# Designing a minibinder against a DUF4364 domain-containing protein

Our target is a DUF4364 domain-containing protein from Bacillota.

Here is its sequence, possibly a single domain: MTTIFKLYKLIVLYMLDCIDFPLTTSQISEFILEQGYTDYFKLQQAVGELAEDGLIRRDSTHNRTLYYLTDEGEKTILLFKNDISPDIRKDIQTFLKNKKYELKNEFSVRSDYYLNSANEYNVRCQIMEQGLPLIDLTVSVPTKAEASTIANNWSVRNQEIYASVMKSLLR

And here is our starting 72-residue minibinder: MRVEVERLPRDRLRVTVTQDGPGAIRLSVVVPADGSGPARLSLDLRADASPEAVRRVLEAARRAIREAWAAQ

Computed backbone of the complex, before any changes:
Amino acid sequence: MTTIFKLYKLIVLYMLDCIDFPLTTSQISEFILEQGYTDYFKLQQAVGELAEDGLIRRDSTHNRTLYYLTDEGEKTILLFKNDISPDIRKDIQTFLKNKKYELKNEFSVRSDYYLNSANEYNVRCQIMEQGLPLIDLTVSVPTKAEASTIANNWSVRNQEIYASVMKSLLR
Amino acid sequence: MRVEVERLPRDRLRVTVTQDGPGAIRLSVVVPADGSGPARLSLDLRADASPEAVRRVLEAARRAIREAWAAQ
């Protein structure tokens, strides 16, 4: 039990060290569950203790919590990565390699909607790059149903829309 | 329709195109002054903005960007 808890902490640190963007608890747990490590509450406790110890940083934005590796976390995993078996390290790298584009895309593409002062809905659709919006689109629509549709379509059509606007601006 | 061009720190340009009234549109584009690298953009529009109005705003921004780059 104590040994598996330490392993969860090292896995979390190693996953974040292998990539250059943050992850949600859900994304981290996807690997743990695929490998048959089924104690989700132990994983959440491990993530909480890593944050309390300053090894990862919690950022609750856009209706989700993101976890970043800190400098101290990077130093820690450098010292202890060999306490993770080579097979587990390889499995982590394979999972991240296969999922890297999908995981990064989920972090970067954001949408939400809210009421504005005219009692209509603003839908805000973003592609984030390096913490700043690459595109920041706001559309005002009269109904919640329209707003929800636009926000949901952004997850699929964001690259197409960005490319179309850039084509118009730069050609 | 209003078109504004502003020089920003780190050799960047901001082009802002504003169309007031029904179907209002506000477009802001930040580009490197030397034409290198990606543009960053912000676009506020109402859904009842006509496709023709959106096209005019985009073309005005395009012209302003090209003119600013040519002045470099």
């Amino acid at each position: 039990m104590t040994t598996i808890f330490k392993l969860y902490k090292l896995i979390v640190l190693y996953m974040l060290d292998c990539i250059d963007f943050p992850l949600t608890t859900s994304q981290i747990s996807e690997f743990i569950l695929e490998q048959g490590y089924t104690d989700y509450f132990k994983l959440q406790q491990a993530v909480g203790e890593l944050a309390e110890d300053g090894l990862i940083r919690r950022d609750s934005t856009h209706n989700r919590t993101l976890y970043y590796l800190t400098d101290e976390g990077e130093k820690t995993i450098l010292l202890f990565k060999n306490d993770i078996s080579p097979d587990i390290r390889k499995d982590i790298q394979t999972f991240l390699k296969n999922k890297k584009y999908e995981l990064k895309n989920e972090f970067s593409v954001r949408s939400d909607y809210y009421l504005n002062s005219a009692n209509e809905y603003n839908v805000r659709c973003q592609i984030m790059e390096q913490g700043l919006p690459l595109i920041d689109l706001t559309v005002s629509v009269p109904t919640k149903a329209e707003a929800s549709t636009i926000a949901n379509n952004w997850s699929v059509r964001n690259q197409e829309i960005y490319a179309s606007v850039m084509k118009s601006l730069l050609r | 329709m209003r078109v504004e061009v502003e020089r920003l720190p780190r050799d960047r340009l901001r082009v802002t195109v504003t169309q007031d009234g029904p179907g209002a549109i506000r477009l802001s584009v930040v580009v490197p002054a030397d034409g290198s690298g990606p543009a960053r953009l912000s676009l506020d529009l109402r859904a009842d903005a006509s496709p023709e109005a959106v096209r005019r705003v985009l073309e005005a921004a395009r012209r302003a960007i090209r003119e600013a780059w040519a002045a470099q």

Every structure and outcome we discuss is computed from a predicted interface, and none is measured.

## P38L and R46H

Taken alone, the variant with P to L at position 38 and R to H at position 46 is predicted to bind about as tightly as the starting design. L38 leans on target L134, which proline only grazes. Position 46 trades a salt bridge with target E120 for a hydrogen bond and touches target S140, while binder L45 loses target V139. Perhaps gains and losses cancel. The start remains the current lead.

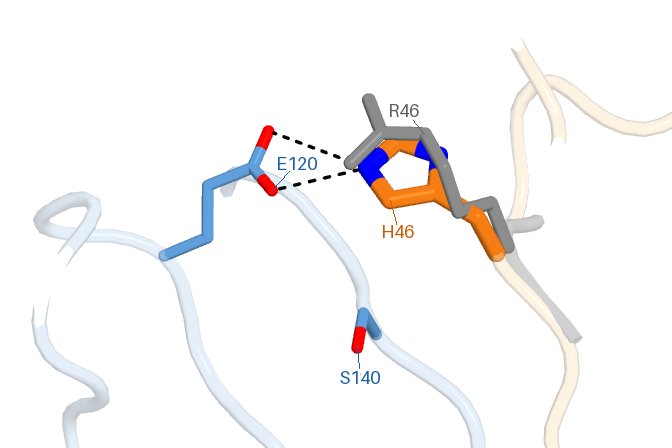
R to H at position 46, with the old side chain gray, the new one orange, and target E120 and S140 blue. In every panel, a dashed line is a polar contact in that particular model; some don't hold up in repeat predictions, and the text doesn't count them.

## R40E and R62Q

So, R to E at position 40 and R to Q at position 62, versus the current lead: predicted binding is weaker. In the lead, R40 hydrogen-bonds to the target backbone at L132 and P133, and R62 rests against target L169. Glutamate cannot donate those bonds, which may matter, but the variant cannot be placed reliably.

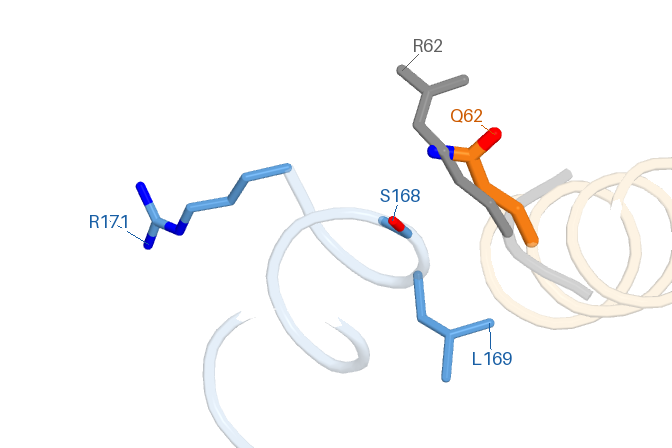
R to Q at position 62, with target S168, L169 and R171.

## L41F and L43P

Compared with the current lead, the binder carrying L to F at position 41 and L to P at position 43 shows a predicted loss of affinity. Both leucines sit in binder strand 4, pairing backbone to backbone with target L134, D136 and T138. The variant's placement is uncertain, but proline lacks an amide hydrogen and probably interrupts that pairing.

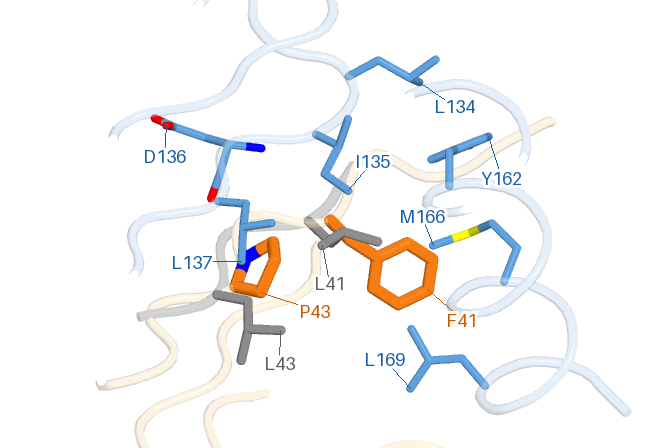
L to F at position 41 and L to P at position 43, overlaid on the lead's pose, with target L134 through L137.

## L41P and L58T

Next, L to P at position 41 and L to T at position 58. The computed verdict: destabilizing for binding. L41 nestles against target I135, V165 and M166, while L58, on the binder's helix, meets target L169. No dependable complex emerges; strand pairing and hydrophobic packing could both suffer.

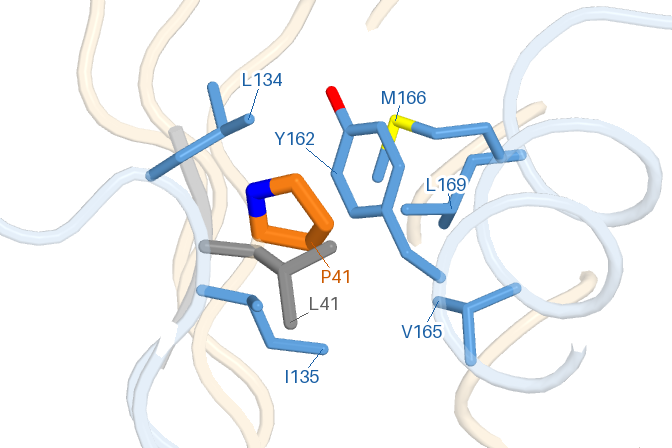
L to P at position 41, overlaid on the lead's pose, with target I135, V165 and M166.

## R40W and R46Y

According to the structural model, R to W at position 40 with R to Y at position 46 decreases binding. These aromatic rings plausibly fail to replace R40's hydrogen bonds to the target backbone and R46's charge pairing with target E120. Their own contacts remain unresolved.

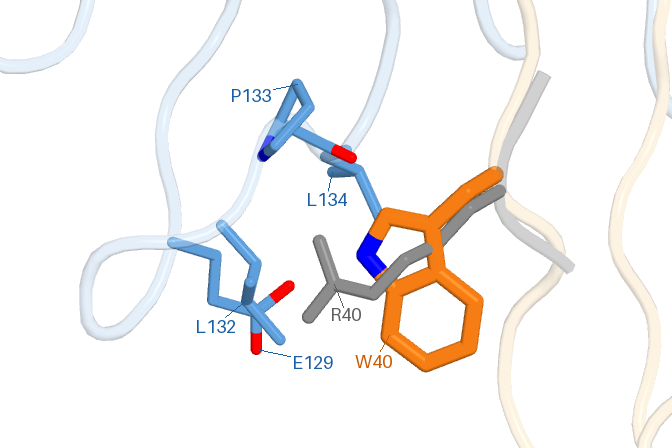
R to W at position 40, with target L132, P133 and L134.

## L43F and L45Y

The variant with L to F at position 43 and L to Y at position 45 may well bind less tightly than the current lead, the prediction says. The leucines lie against target L137 and V139. Larger rings might crowd the paired strands, though we have no trustworthy geometry to check.

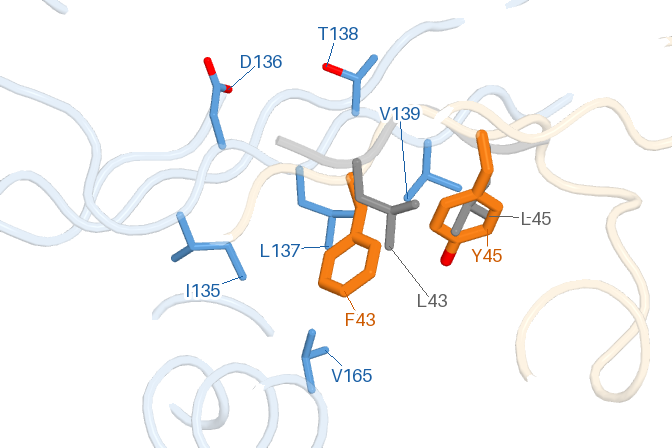
L to F at position 43 and L to Y at position 45, overlaid on the lead's pose, with target L137 and V139.

## D44W and R46M

So, D to W at position 44 and R to M at position 46, against the current lead: weaker modelled binding. The swaps remove the groups that hydrogen-bond to target T138 and form the salt bridge with target E120. That is a plausible cost, although the new arrangement is unclear.

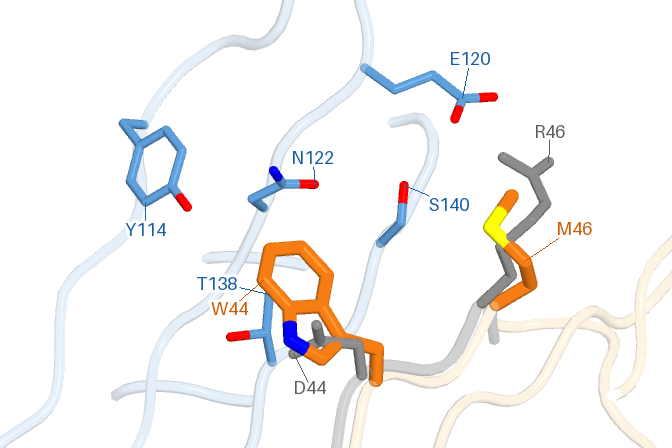
D to W at position 44 and R to M at position 46, with target E120 and T138.

## L43S and R62M

With L to S at position 43 and R to M at position 62, the binder loses predicted affinity relative to the current lead. The original side chains cover target L137 and L169, respectively. Serine may be too small and polar for L137, but without a credible complex we cannot apportion blame.

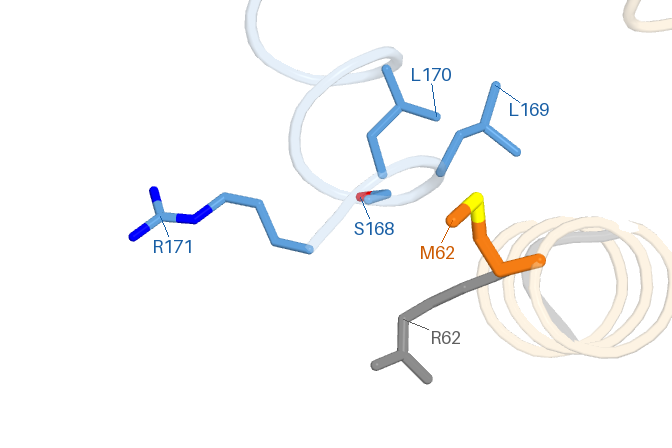
R to M at position 62, overlaid on the lead's pose, with target S168 through R171.

## L43M and D44E

Now, L to M at position 43 and D to E at position 44. The computed verdict: stabilizing for binding. M43 keeps leucine's backbone bonds and its contact with target L137. E44 rests against target T138, where aspartate makes a hydrogen bond. Binder S42 loses its bond to target D136, and binder L45 loses target V139. Flexible methionine may fit better, but these contacts don't explain the gain. This variant becomes the current lead.

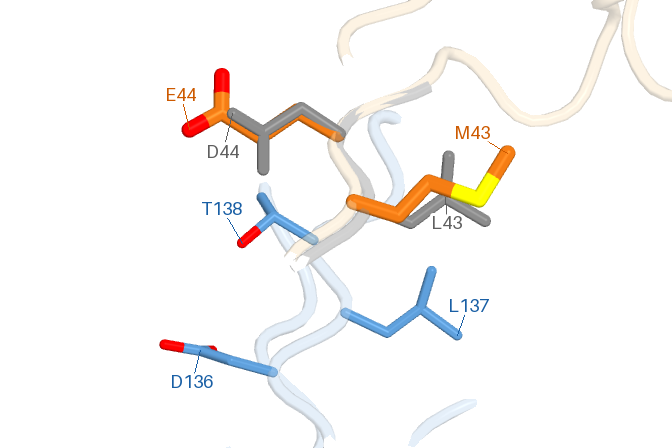
L to M at position 43 and D to E at position 44, with target D136, L137 and T138.

## L45M and L58F

In the structural model, L to M at position 45 with L to F at position 58 reduces binding compared with the current lead. M45 preserves the backbone bonds to target T138 and S140. F58 reaches beyond target L169 to V165 and S168, yet binder V29 loses its own contact with L169. The ring may therefore disturb neighboring packing. We keep neither swap.

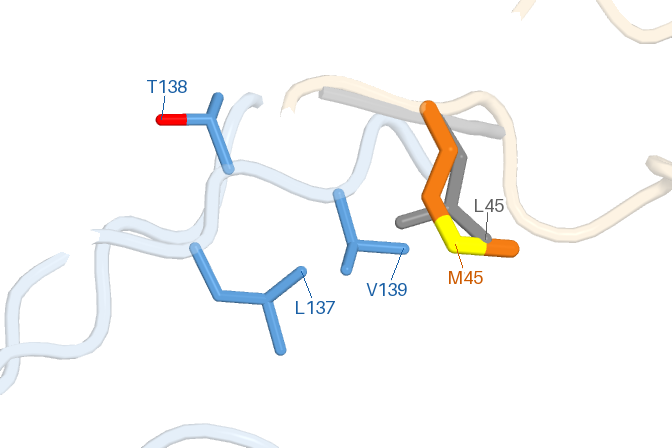
L to M at position 45, with target L137, T138 and V139.

## E44L and L45F

The variant with E to L at position 44 and L to F at position 45 is expected to bind far less tightly than the current lead. There, E44 touches target T138, and L45 pairs with target T138 and S140. The variant finds no convincing placement; bulk at 45 or lost polarity at 44 could be responsible.

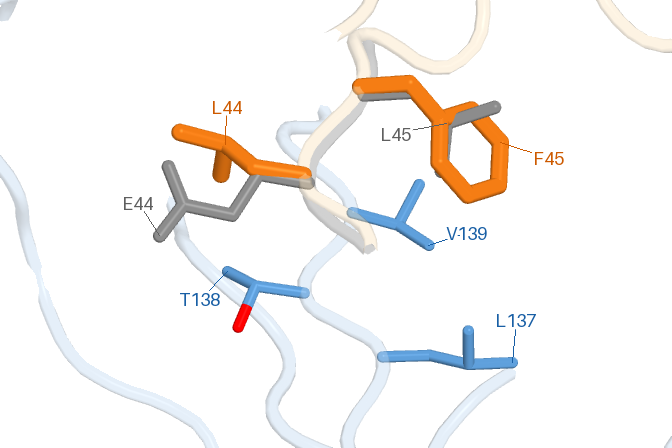
E to L at position 44 and L to F at position 45, with target L137, T138 and V139.

## P38I and L41V

So, P to I at position 38 and L to V at position 41, versus the current lead: much tighter predicted binding. Loop position 38 makes no lasting target contact before or after. V41 keeps the backbone bonds and still meets target V165 and M166, but exchanges target I135 for L169. Valine favors strands, and its compact shape may suit the target helix, though removing proline could also help. Both swaps carry forward.

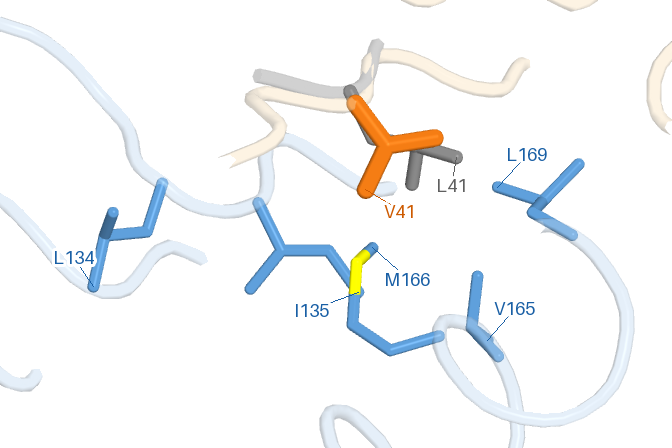
L to V at position 41, with target I135, V165, M166 and L169.

## A24P and S36K

Compared with the current lead, the binder carrying A to P at position 24 and S to K at position 36 gains predicted affinity. Neither loop position holds a target contact in either version, so contacts offer no explanation. A stiffer loop or altered charge might contribute. This becomes the current lead.

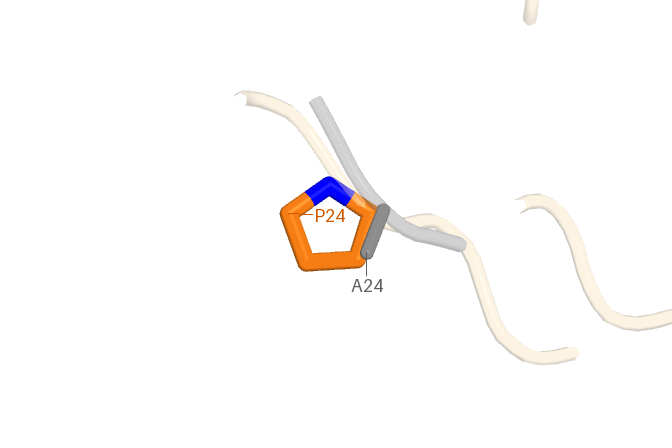
A to P at position 24, with no target residue near enough to draw.

## L58M and A61F

Consider L to M at position 58 and A to F at position 61. The computed verdict: destabilizing for binding. M58 retains target S168 and L169, and F61 presses on L169, which alanine only brushes. Binder L27 also reaches L169. However, binder R62 and R66 lose their hydrogen bonds to the backbone of target R171, with R62 leaving that residue for the backbone of target S168. Extra packing may come at the cost of those anchors, and the lead stands.

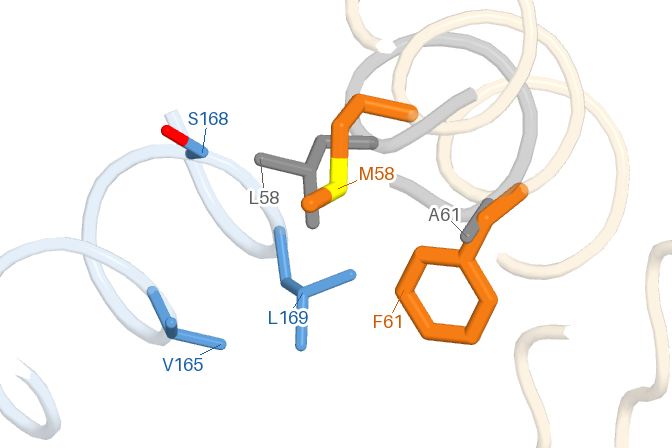
L to M at position 58 and A to F at position 61, with target V165, S168 and L169.

## M43N and L58Y

According to the structural model, M to N at position 43 with L to Y at position 58 sharply decreases binding. In the current lead, M43 covers target L137, and L58 meets target S168 and L169. Asparagine may be too polar and tyrosine too bulky, but the new contacts are unknown.

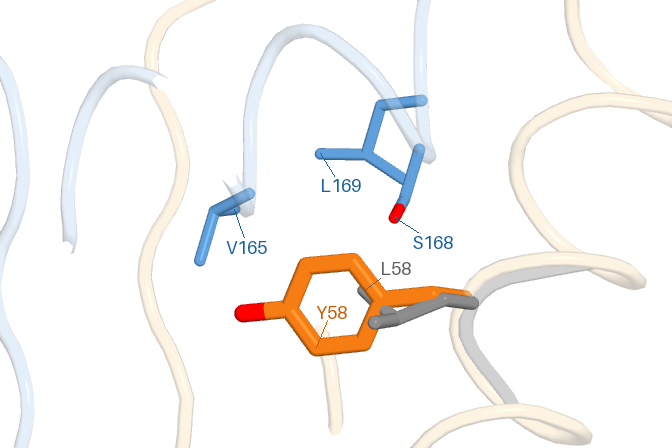
L to Y at position 58, overlaid on the lead's pose, with target V165, S168 and L169.

## What this target wants

Our best design carries P24, K36, I38, V41, M43 and E44. Its interface is confidently modelled, and its predicted binding is far better than at the start.

Here is its sequence: MRVEVERLPRDRLRVTVTQDGPGPIRLSVVVPADGKGIARVSMELRADASPEAVRRVLEAARRAIREAWAAQ

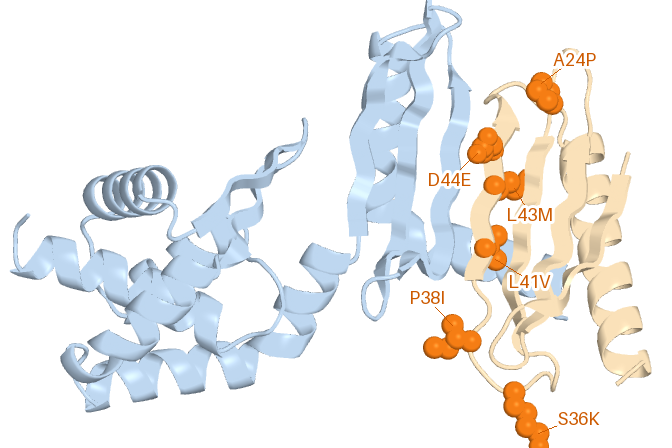
The final complex, target pale blue and binder pale orange, with changed side chains as orange spheres.

The predictions favor a binder whose backbone at 41, 43, 45 and 47 pairs with target L134, D136, T138 and S140. They favor compact valine at 41 against the target helix, flexible, hydrophobic methionine at 43, an acidic residue at 44, and leucine at 45 and 58. Binder V29 and I65 add hydrophobic cover for target L169 and L170.

Around that core, binder R40 bonds to the target backbone at L132 and P133, and binder R62 and R66 do so at target R171. Binder R46 pairs with target E120, though histidine appears tolerable there.

Because the swaps come in pairs, each single-position preference is an inference. With that caution, the predictions steer us away from proline or aromatic rings in the pairing strand, small polar residues at 43, and extra bulk around target L169.